The target is phosphoglycolate phosphatase.

Target sequence: MGKRFELLVFDWDGTLHDSVAAIVTSLQRACLDLDQCMPTDLCARQVIGLGLVDALRHVAPELDEARYPELADRYRFHYLASDLDLKLFDGIHDMIEELHARGYLLAVATGKSRRGLNRVLEYSGIGSFFSASRCADECFSKPHPQMLLELMDEFAIDPENVLMIGDTTHDMQMAINAGVNGMAVTYGAHSSTQLAALNPLWQVDSVADLSALLMDRA

Starting binder: DEALKQRIMQMLLDYFERSRVGPTDAAALEREFERLLPRLKDEDNKRRLRFMFDMVRDGGDDFQ

The two are predicted to dock like this:
């Protein structure tokens, strides 16, 4: 029997990579360094998946425009200072390898910059399984559909054969805006309730369930 | 192994901060990093610090 989907598009942070806590802490500490109100955990999680500029404007909306580059440098400092391990969630490596072996085209659509994504792909051990990617410095930020529209065009694949897999409402809304199916994972940045409100095709609570469902139904 | 790991981390953080306010010597950083890193015993620590070094060298424009 043929596959339902030909192209599987993944977000990175909070979907494949266990990085949400480090990002939240870094945003919070950066805001404190510049005497801004510390964003709540919920507020900081809300911006994960956006480009850096959009995220900073959301968490520090009253900061003088001239100081956003300074805020970004404080964020980068704290991100570097965190005990950051480029650890994929347990089970992700085996899942991506198996999906590739089954003949799926794999891509990444991320809020990271091109430089940032290239670095994590190199160190992750799974970068070679991905055939394409789109980054926030190359496209309009999520939930704008541009990343998905460009990936579909690159591979000449119809929207009905594309699945977007992510952990945020930005991912699910981007899928809606591009006319493709979404699959939500609840173990990342956004809550199960938030994700369910966007009616993804599938919603799973663990990497084990993500892997099993993709192997069975994708 | 922990004391050396912390020494290398602090070296990289100090370099990052200096690089934001003035010229810095990236070649000197790399030489010292490559001298210290092999003295660690824990391979996970080596891998983590290599990743951190690459982020610092690239100017740290990645985020989530």
């Amino acid at each position: 029997m043929g596959k339902r989907f030909e192209l599987l598009v993944f977000d990175w942070d909070g979907t494949l990579h266990d990085s949400v806590a480090a990002i939240v802490t870094s945003l919070q500490r950066a805001c404190l360094d510049l005497d801004q109100c510390m964003p709540t955990d919920l507020c900081a999680r809300q911006v994960i998946g956006l480009g850096l500029v959009d995220a900073l404007r959301h968490v520090a909306p009253e900061l003088d425009e001239a100081r956003y580059p300074e805020l970004a440098d404080r964020y980068r400092f704290h991100y570097l200072a965190s005990d950051l391990d480029l650890k994929l969630f347990d089970g992700i490596h085996d899942m991506i390898e198996e999906l590739h072996a089954r003949g799926y085209l794999l891509a990444v659509a991320t809020g990271k910059s091109r430089r940032g994504l290239n670095r994590v792909l190199e160190y992750s051990g799974i970068g070679s399984f991905f055939s394409a990617s789109r980054c926030a410095d190359e496209c309009f930020s999520k939930p704008h559909p541009q990343m998905l529209l460009e990936l579909m065009d690159e591979f000449a694949i119809d929207p009905e054969n594309v699945l977007m897999i992510g952990d945020t409402t930005h991912d699910m809304q981007m899928a809606i805006n591009a006319g493709v199916n979404g699959m939500a994972v609840t173990y990342g940045a956004h809550s199960s309730t938030q994700l369910a409100a966007l009616n993804p095709l599938w919603q799973v609570d663990s990497v084990a369930d993500l892997s099993a469902l993709l192997m069975d139904r994708a | 192994d922990e004391a050396l790991k912390q020494r290398i981390m602090q070296m990289l953080l100090d370099y990052f901060e200096r690089s934001r306010v003035g010229p810095t010597d990236a070649a000197a950083l790399e030489r010292e990093f490559e001298r210290l890193l092999p003295r660690l015993k824990d391979e996970d620590n080596k891998r983590r610090l290599r990743f951190m070094f690459d982020m610092v060298r690239d100017g740290g424009d990645d985020f989530q």

All structures and binding effects described here are computed predictions, not measurements.

## Positions 20, 48, 54 and 64

How would binding shift if the binder took on R20->Y/R48->K/D54->M/Q64->F? It is predicted to weaken, so the starting design stays. The first three swaps give up salt bridges to target D73, D83 and D85 and a hydrogen bond to Y123. The new phenylalanine reaches target L27 and L52 but cannot make glutamine's side-chain hydrogen bonds. These polar losses may outweigh the new contacts, though no single swap can be blamed.

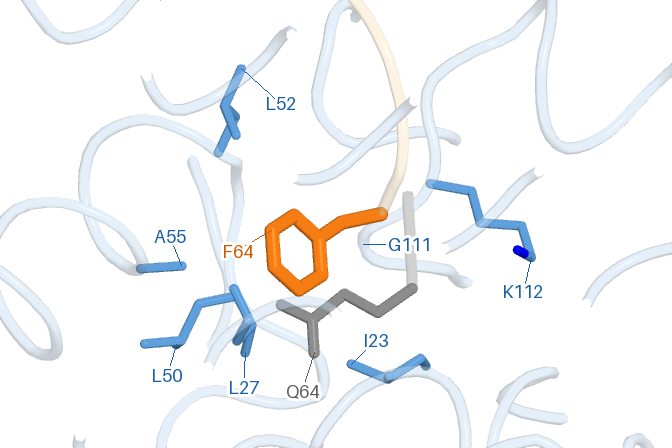
Q64->F, with the old side chain gray, the new one orange, and target residues including I23, L27 and L52 blue. The close-ups each come from a single predicted structure, whose polar contacts are dashed; the text follows the consensus of the predictions, so the two can differ.

## Position 63

Does F63->Y improve or worsen binding? The prediction is that it improves it, and the swap is kept. In the binder's terminal loop, phenylalanine lies against target L52 and Y75, while tyrosine retains only L52. The contacts do not explain the gain.

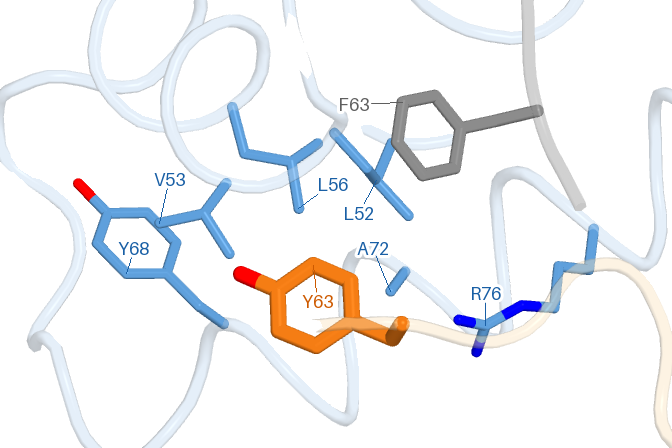
F63->Y near target L52, Y68 and R76, with the old binder overlaid on the new pose.

## Position 62

Should the D62->E variant bind worse than the best design so far? Yes, it is expected to, and it is set aside. The loop aspartate only grazes target S113, whereas the longer glutamate meets Y79 and forms salt bridges with K112 and R119. That looks favorable, so added contacts alone are an unreliable guide.

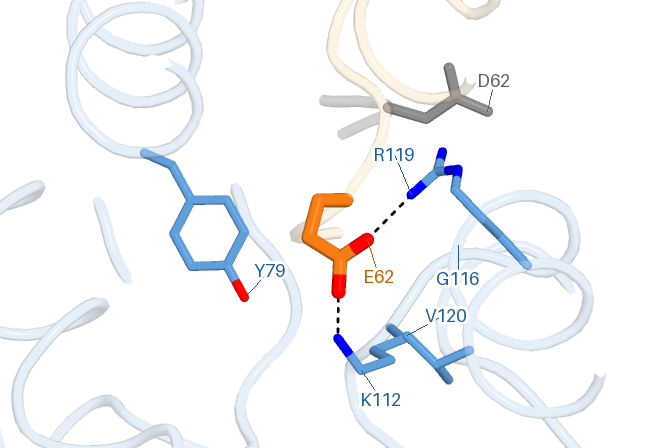
D62->E near target Y79, K112 and R119, with the old binder overlaid on the new pose.

## Positions 52 and 61

Does M52->R/D61->R reduce affinity? Yes, predicted affinity falls, and neither swap is kept. On helix 3, arginine retains methionine's contact with target L80 and adds hydrogen bonds to the nearby target backbone, but binder R48 loses its salt bridge to target D83. In the loop, R61 finds no lasting partner, perhaps because the target is already rich in arginine there.

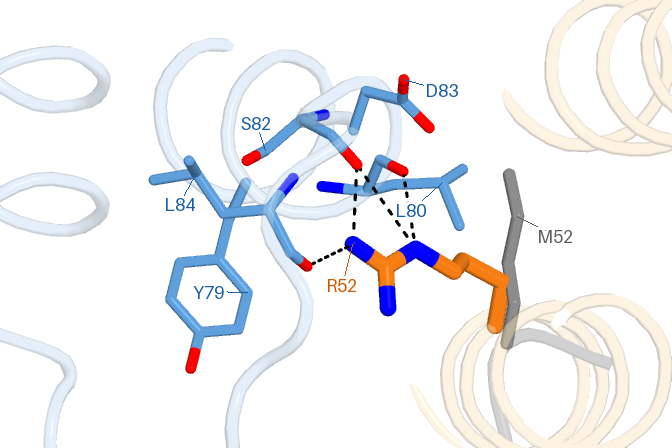
M52->R beside target L80, S82 and L84.

## Positions 9, 52, 62 and 63

Is M9->K/M52->A/D62->E/Y63->W at least as good as the best design so far? Yes, it is predicted to surpass it, and all four swaps carry forward. Where tyrosine touched only target L52, tryptophan also meets L27, G51, A55 and Y75 and hydrogen-bonds to the L50 backbone. On helix 1, K9 replaces a glancing contact with a salt bridge to target D83. Binder E62 pairs with target R119, while the small alanine nearly lets go of target L80. Filling a hydrophobic pocket with tryptophan is a plausible reason, but the credit cannot be divided.

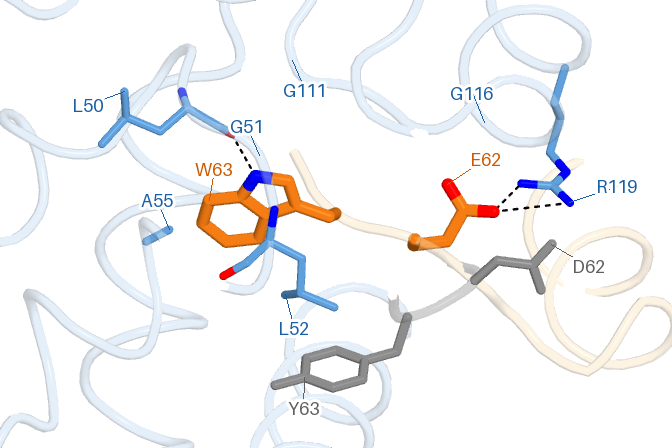
Y63->W/D62->E near target L50, L52, A55 and R119, with the old binder overlaid on the new pose.

## Positions 60 and 62

What happens when the binder carries G60->S/E62->D? Modelled binding deteriorates sharply, and the variant is dropped. Serine keeps glycine's backbone hydrogen bond to target R76, but the shorter acid loses target R119, and binder K9 and D54 lose polar contacts too. Since aspartate was preferred at 62 earlier, either the surrounding swaps have changed that preference or the loop needs glycine's flexibility.

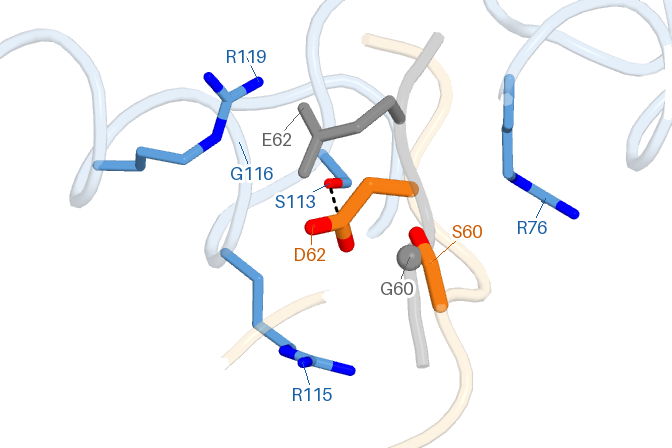
G60->S/E62->D with target R76, S113 and R119.

## Positions 17 and 61

How would binding respond to E17->F/D61->K? It is predicted to weaken greatly, so both swaps are discarded. The variant cannot be placed reliably on the target, leaving its contacts unknown. Phenylalanine cannot replace the salt bridge from E17, on binder helix 1, to target R74, and the loop lysine may be repelled by target R76 and R115.

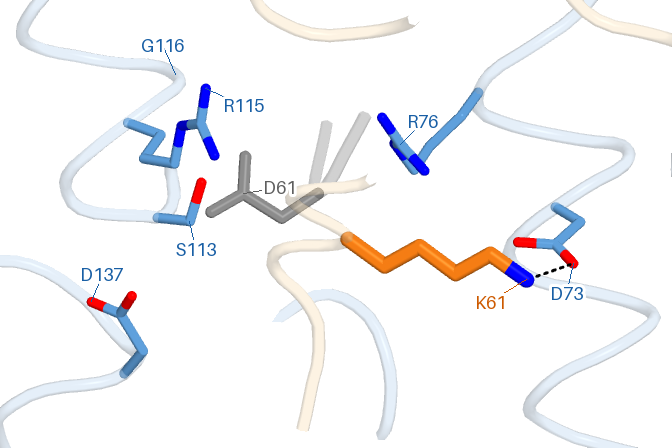
D61->K with target R76, S113 and R115.

## Positions 34 and 64

Does E34->R/Q64->G help or hurt? It helps predicted binding, and both swaps stay. Position 34, on helix 2, has no stable contact with the target before or after. At the binder's tip, glycine gives up glutamine's hydrogen bonds to target L50 and K112 and merely brushes the surface. Removing that side chain might let binder W63 settle better, but the contacts offer no clear explanation.

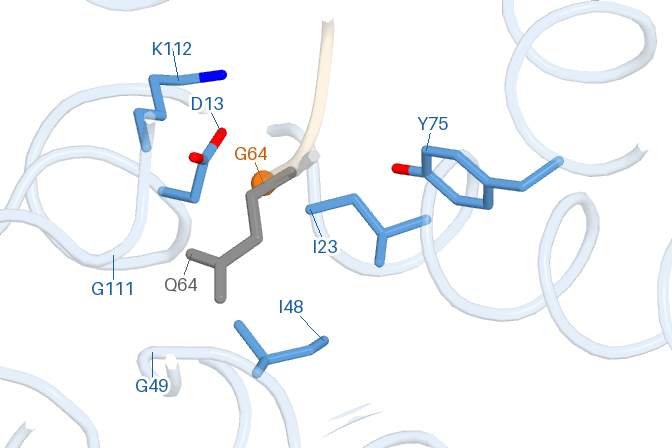
Q64->G near target I23, I48 and K112.

## Positions 9, 48, 55 and 63

Should we expect K9->S/R48->H/M55->W/W63->Q to bind worse than the best design so far? Yes, far worse in the prediction, and it is rejected. No dependable bound arrangement emerges. The swaps remove the binder's pocket-filling tryptophan, the arginine paired with target D83 and D85, and the lysine bonded to target S82. They also add bulk where methionine fits among target R76, Y79, L80 and R119. Any of these could contribute.

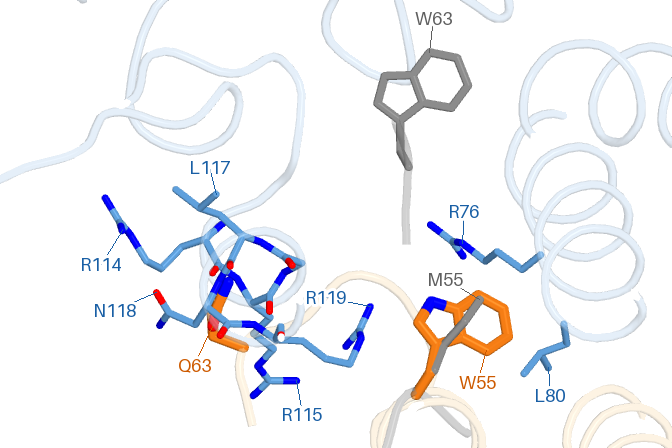
M55->W/W63->Q near target R76, L80 and R119, with the variant overlaid on the earlier design's pose.

## Positions 47 and 60

Does R47->W/G60->Y lower affinity? Yes, computed affinity drops steeply, and the pair is left behind. On helix 3, tryptophan still touches target Y123 but lacks arginine's hydrogen bond to it and its contact with L86. The loop tyrosine gains packing against target R76 and L80, while binder F16 and R20 lose packing against target D73. As with serine, a side chain at 60 may distort the loop, though neither swap there is tested alone.

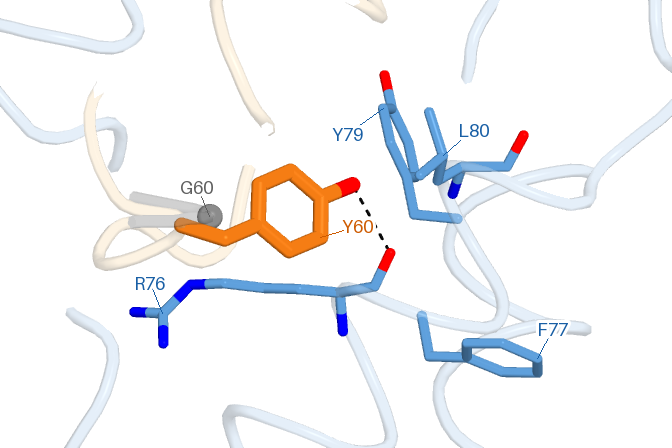
G60->Y beside target R76, F77, Y79 and L80.

## Position 9

Does K9->P at least match the best design so far? No, it is predicted to fall far short, so lysine stays. Its hydrogen bond to the backbone of target S82 is unavailable to proline, and the variant has no trustworthy placement. Proline lacks a backbone NH and probably disrupts helix 1, which carries several interface residues.

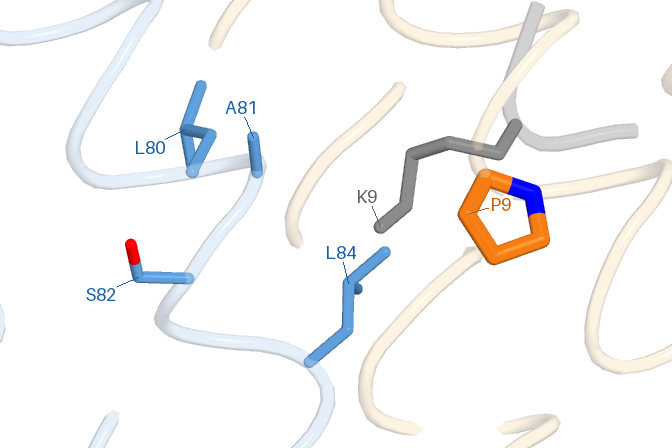
K9->P near target L80, A81 and S82.

## Position 47

What becomes of binding with R47->I? It is predicted to improve, and isoleucine is kept. Arginine on helix 3 touches target L86 and Y123 and bonds to the latter's backbone. Isoleucine simply rests against that tyrosine, while the backbone of binder R50 gains a hydrogen bond to it. A compact hydrophobic side chain may seat the helix better, even though binder R48 loses its salt bridge to target D83.

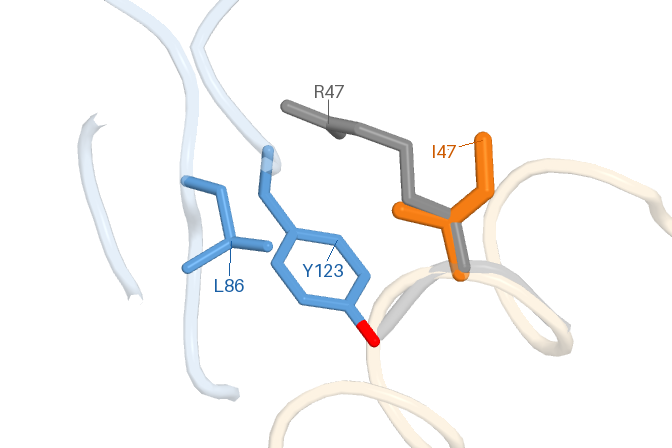
R47->I with target L86 and Y123.

## Positions 17 and 61 again

How would binding change with E17->I/D61->V? It is expected to weaken greatly, and neither swap survives. No convincing complex is found. These nonpolar side chains cannot reproduce binder E17's salt bridge to target R74 or binder D61's hydrogen bond to target S113. Both variants that remove this pair of acids fare badly, suggesting that at least one matters against the target's positive surface.

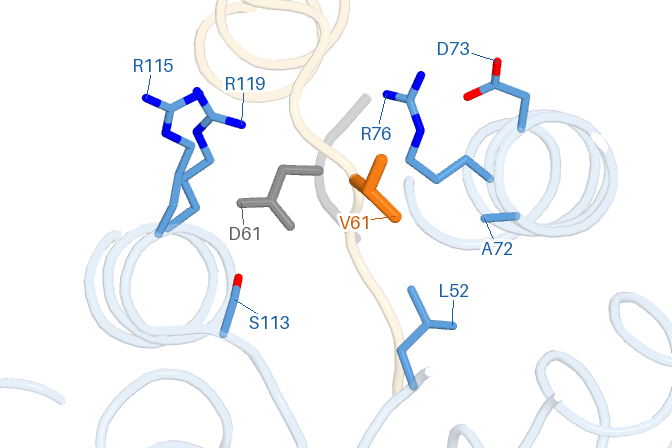
D61->V with target R76, S113, R115 and R119.

## Positions 20 and 51

Is binding better or worse with R20->H/F51->Y? It is modelled as much worse, and the variant is dropped. On helix 1, histidine reduces the salt bridge with target D73 to a hydrogen bond. On helix 3, tyrosine meets the same target residues as phenylalanine, including L84, L86 and V120, where a hydroxyl may be costly to bury. Either swap could be responsible.

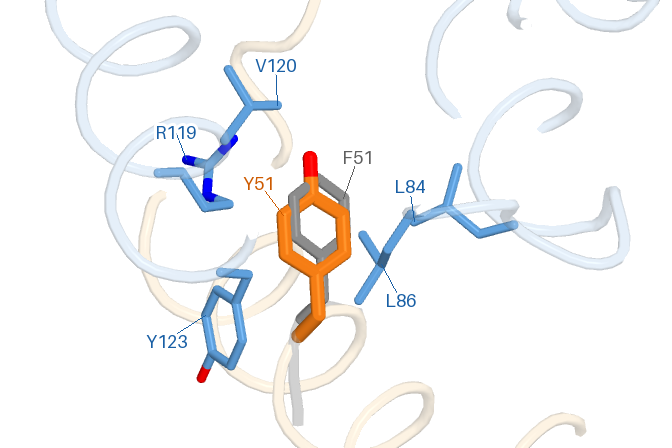
F51->Y among target L84, L86, R119, V120 and Y123.

## Position 51

Should F51->M bind worse than the best design so far? Yes, the predicted loss is large, so phenylalanine remains. Methionine still reaches target R119, V120 and Y123 from helix 3 but loses L84 and L86. This swap stands alone, and it suggests that the patch needs a broad, rigid, nonpolar ring.

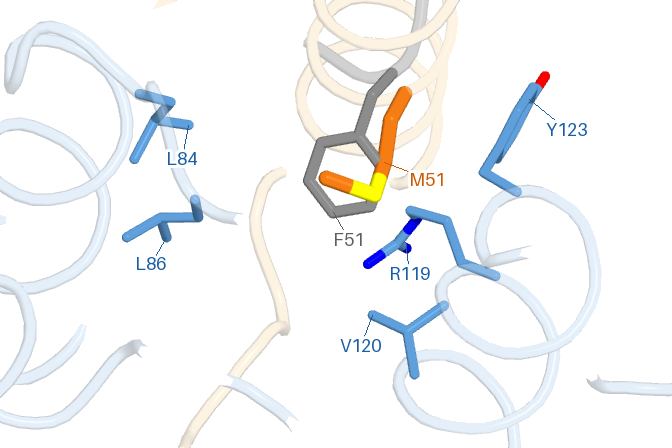
F51->M among target L84, L86, R119, V120 and Y123.

## What the target wants

The best design overall is the one reached with R47->I. It carries M9->K/E34->R/R47->I/M52->A/D62->E/F63->W/Q64->G and is predicted to bind far better than the start.

Final binder: DEALKQRIKQMLLDYFERSRVGPTDAAALEREFRRLLPRLKDEDNKIRLRFAFDMVRDGGDEWG

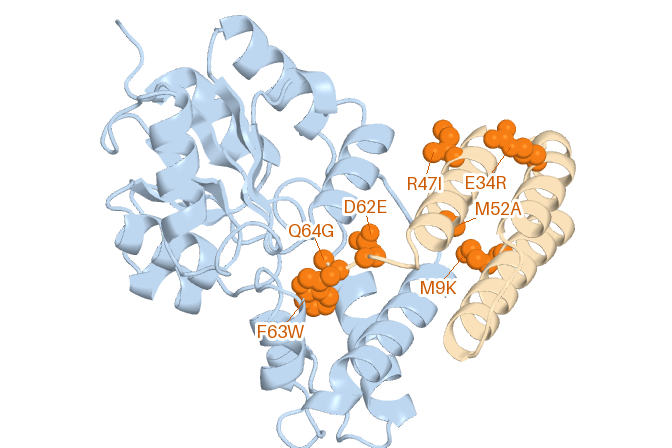
The final complex, with the target pale blue, the binder pale orange, and side chains that differ from the start as orange spheres.

The predictions favor hydrophobic contact at three places. Binder L13, F16, M55 and V56 cover the surface around target F77 and L80. Binder F51 spans target L84, L86, V120 and Y123, with a compact isoleucine beside it at 47, and single swaps support both choices. Binder W63 fills the pocket lined by target I23, L27, L52, A55 and Y75, followed by a glycine at 64, although both arrive alongside other swaps.

Around these patches, the favored design matches charges: binder E17 with target R74, binder R20 with target D73, binder R48 with target D85, and binder D58 and E62 with target R119. Glutamate at 62 is not an improvement when tried alone. Binder K9 adds hydrogen bonds to the target backbone.

The predictions argue against proline at binder position 9 and against giving up phenylalanine at 51. With less certainty, because the swaps come in groups, they also favor keeping glycine at 60 and the acids at 17 and 61.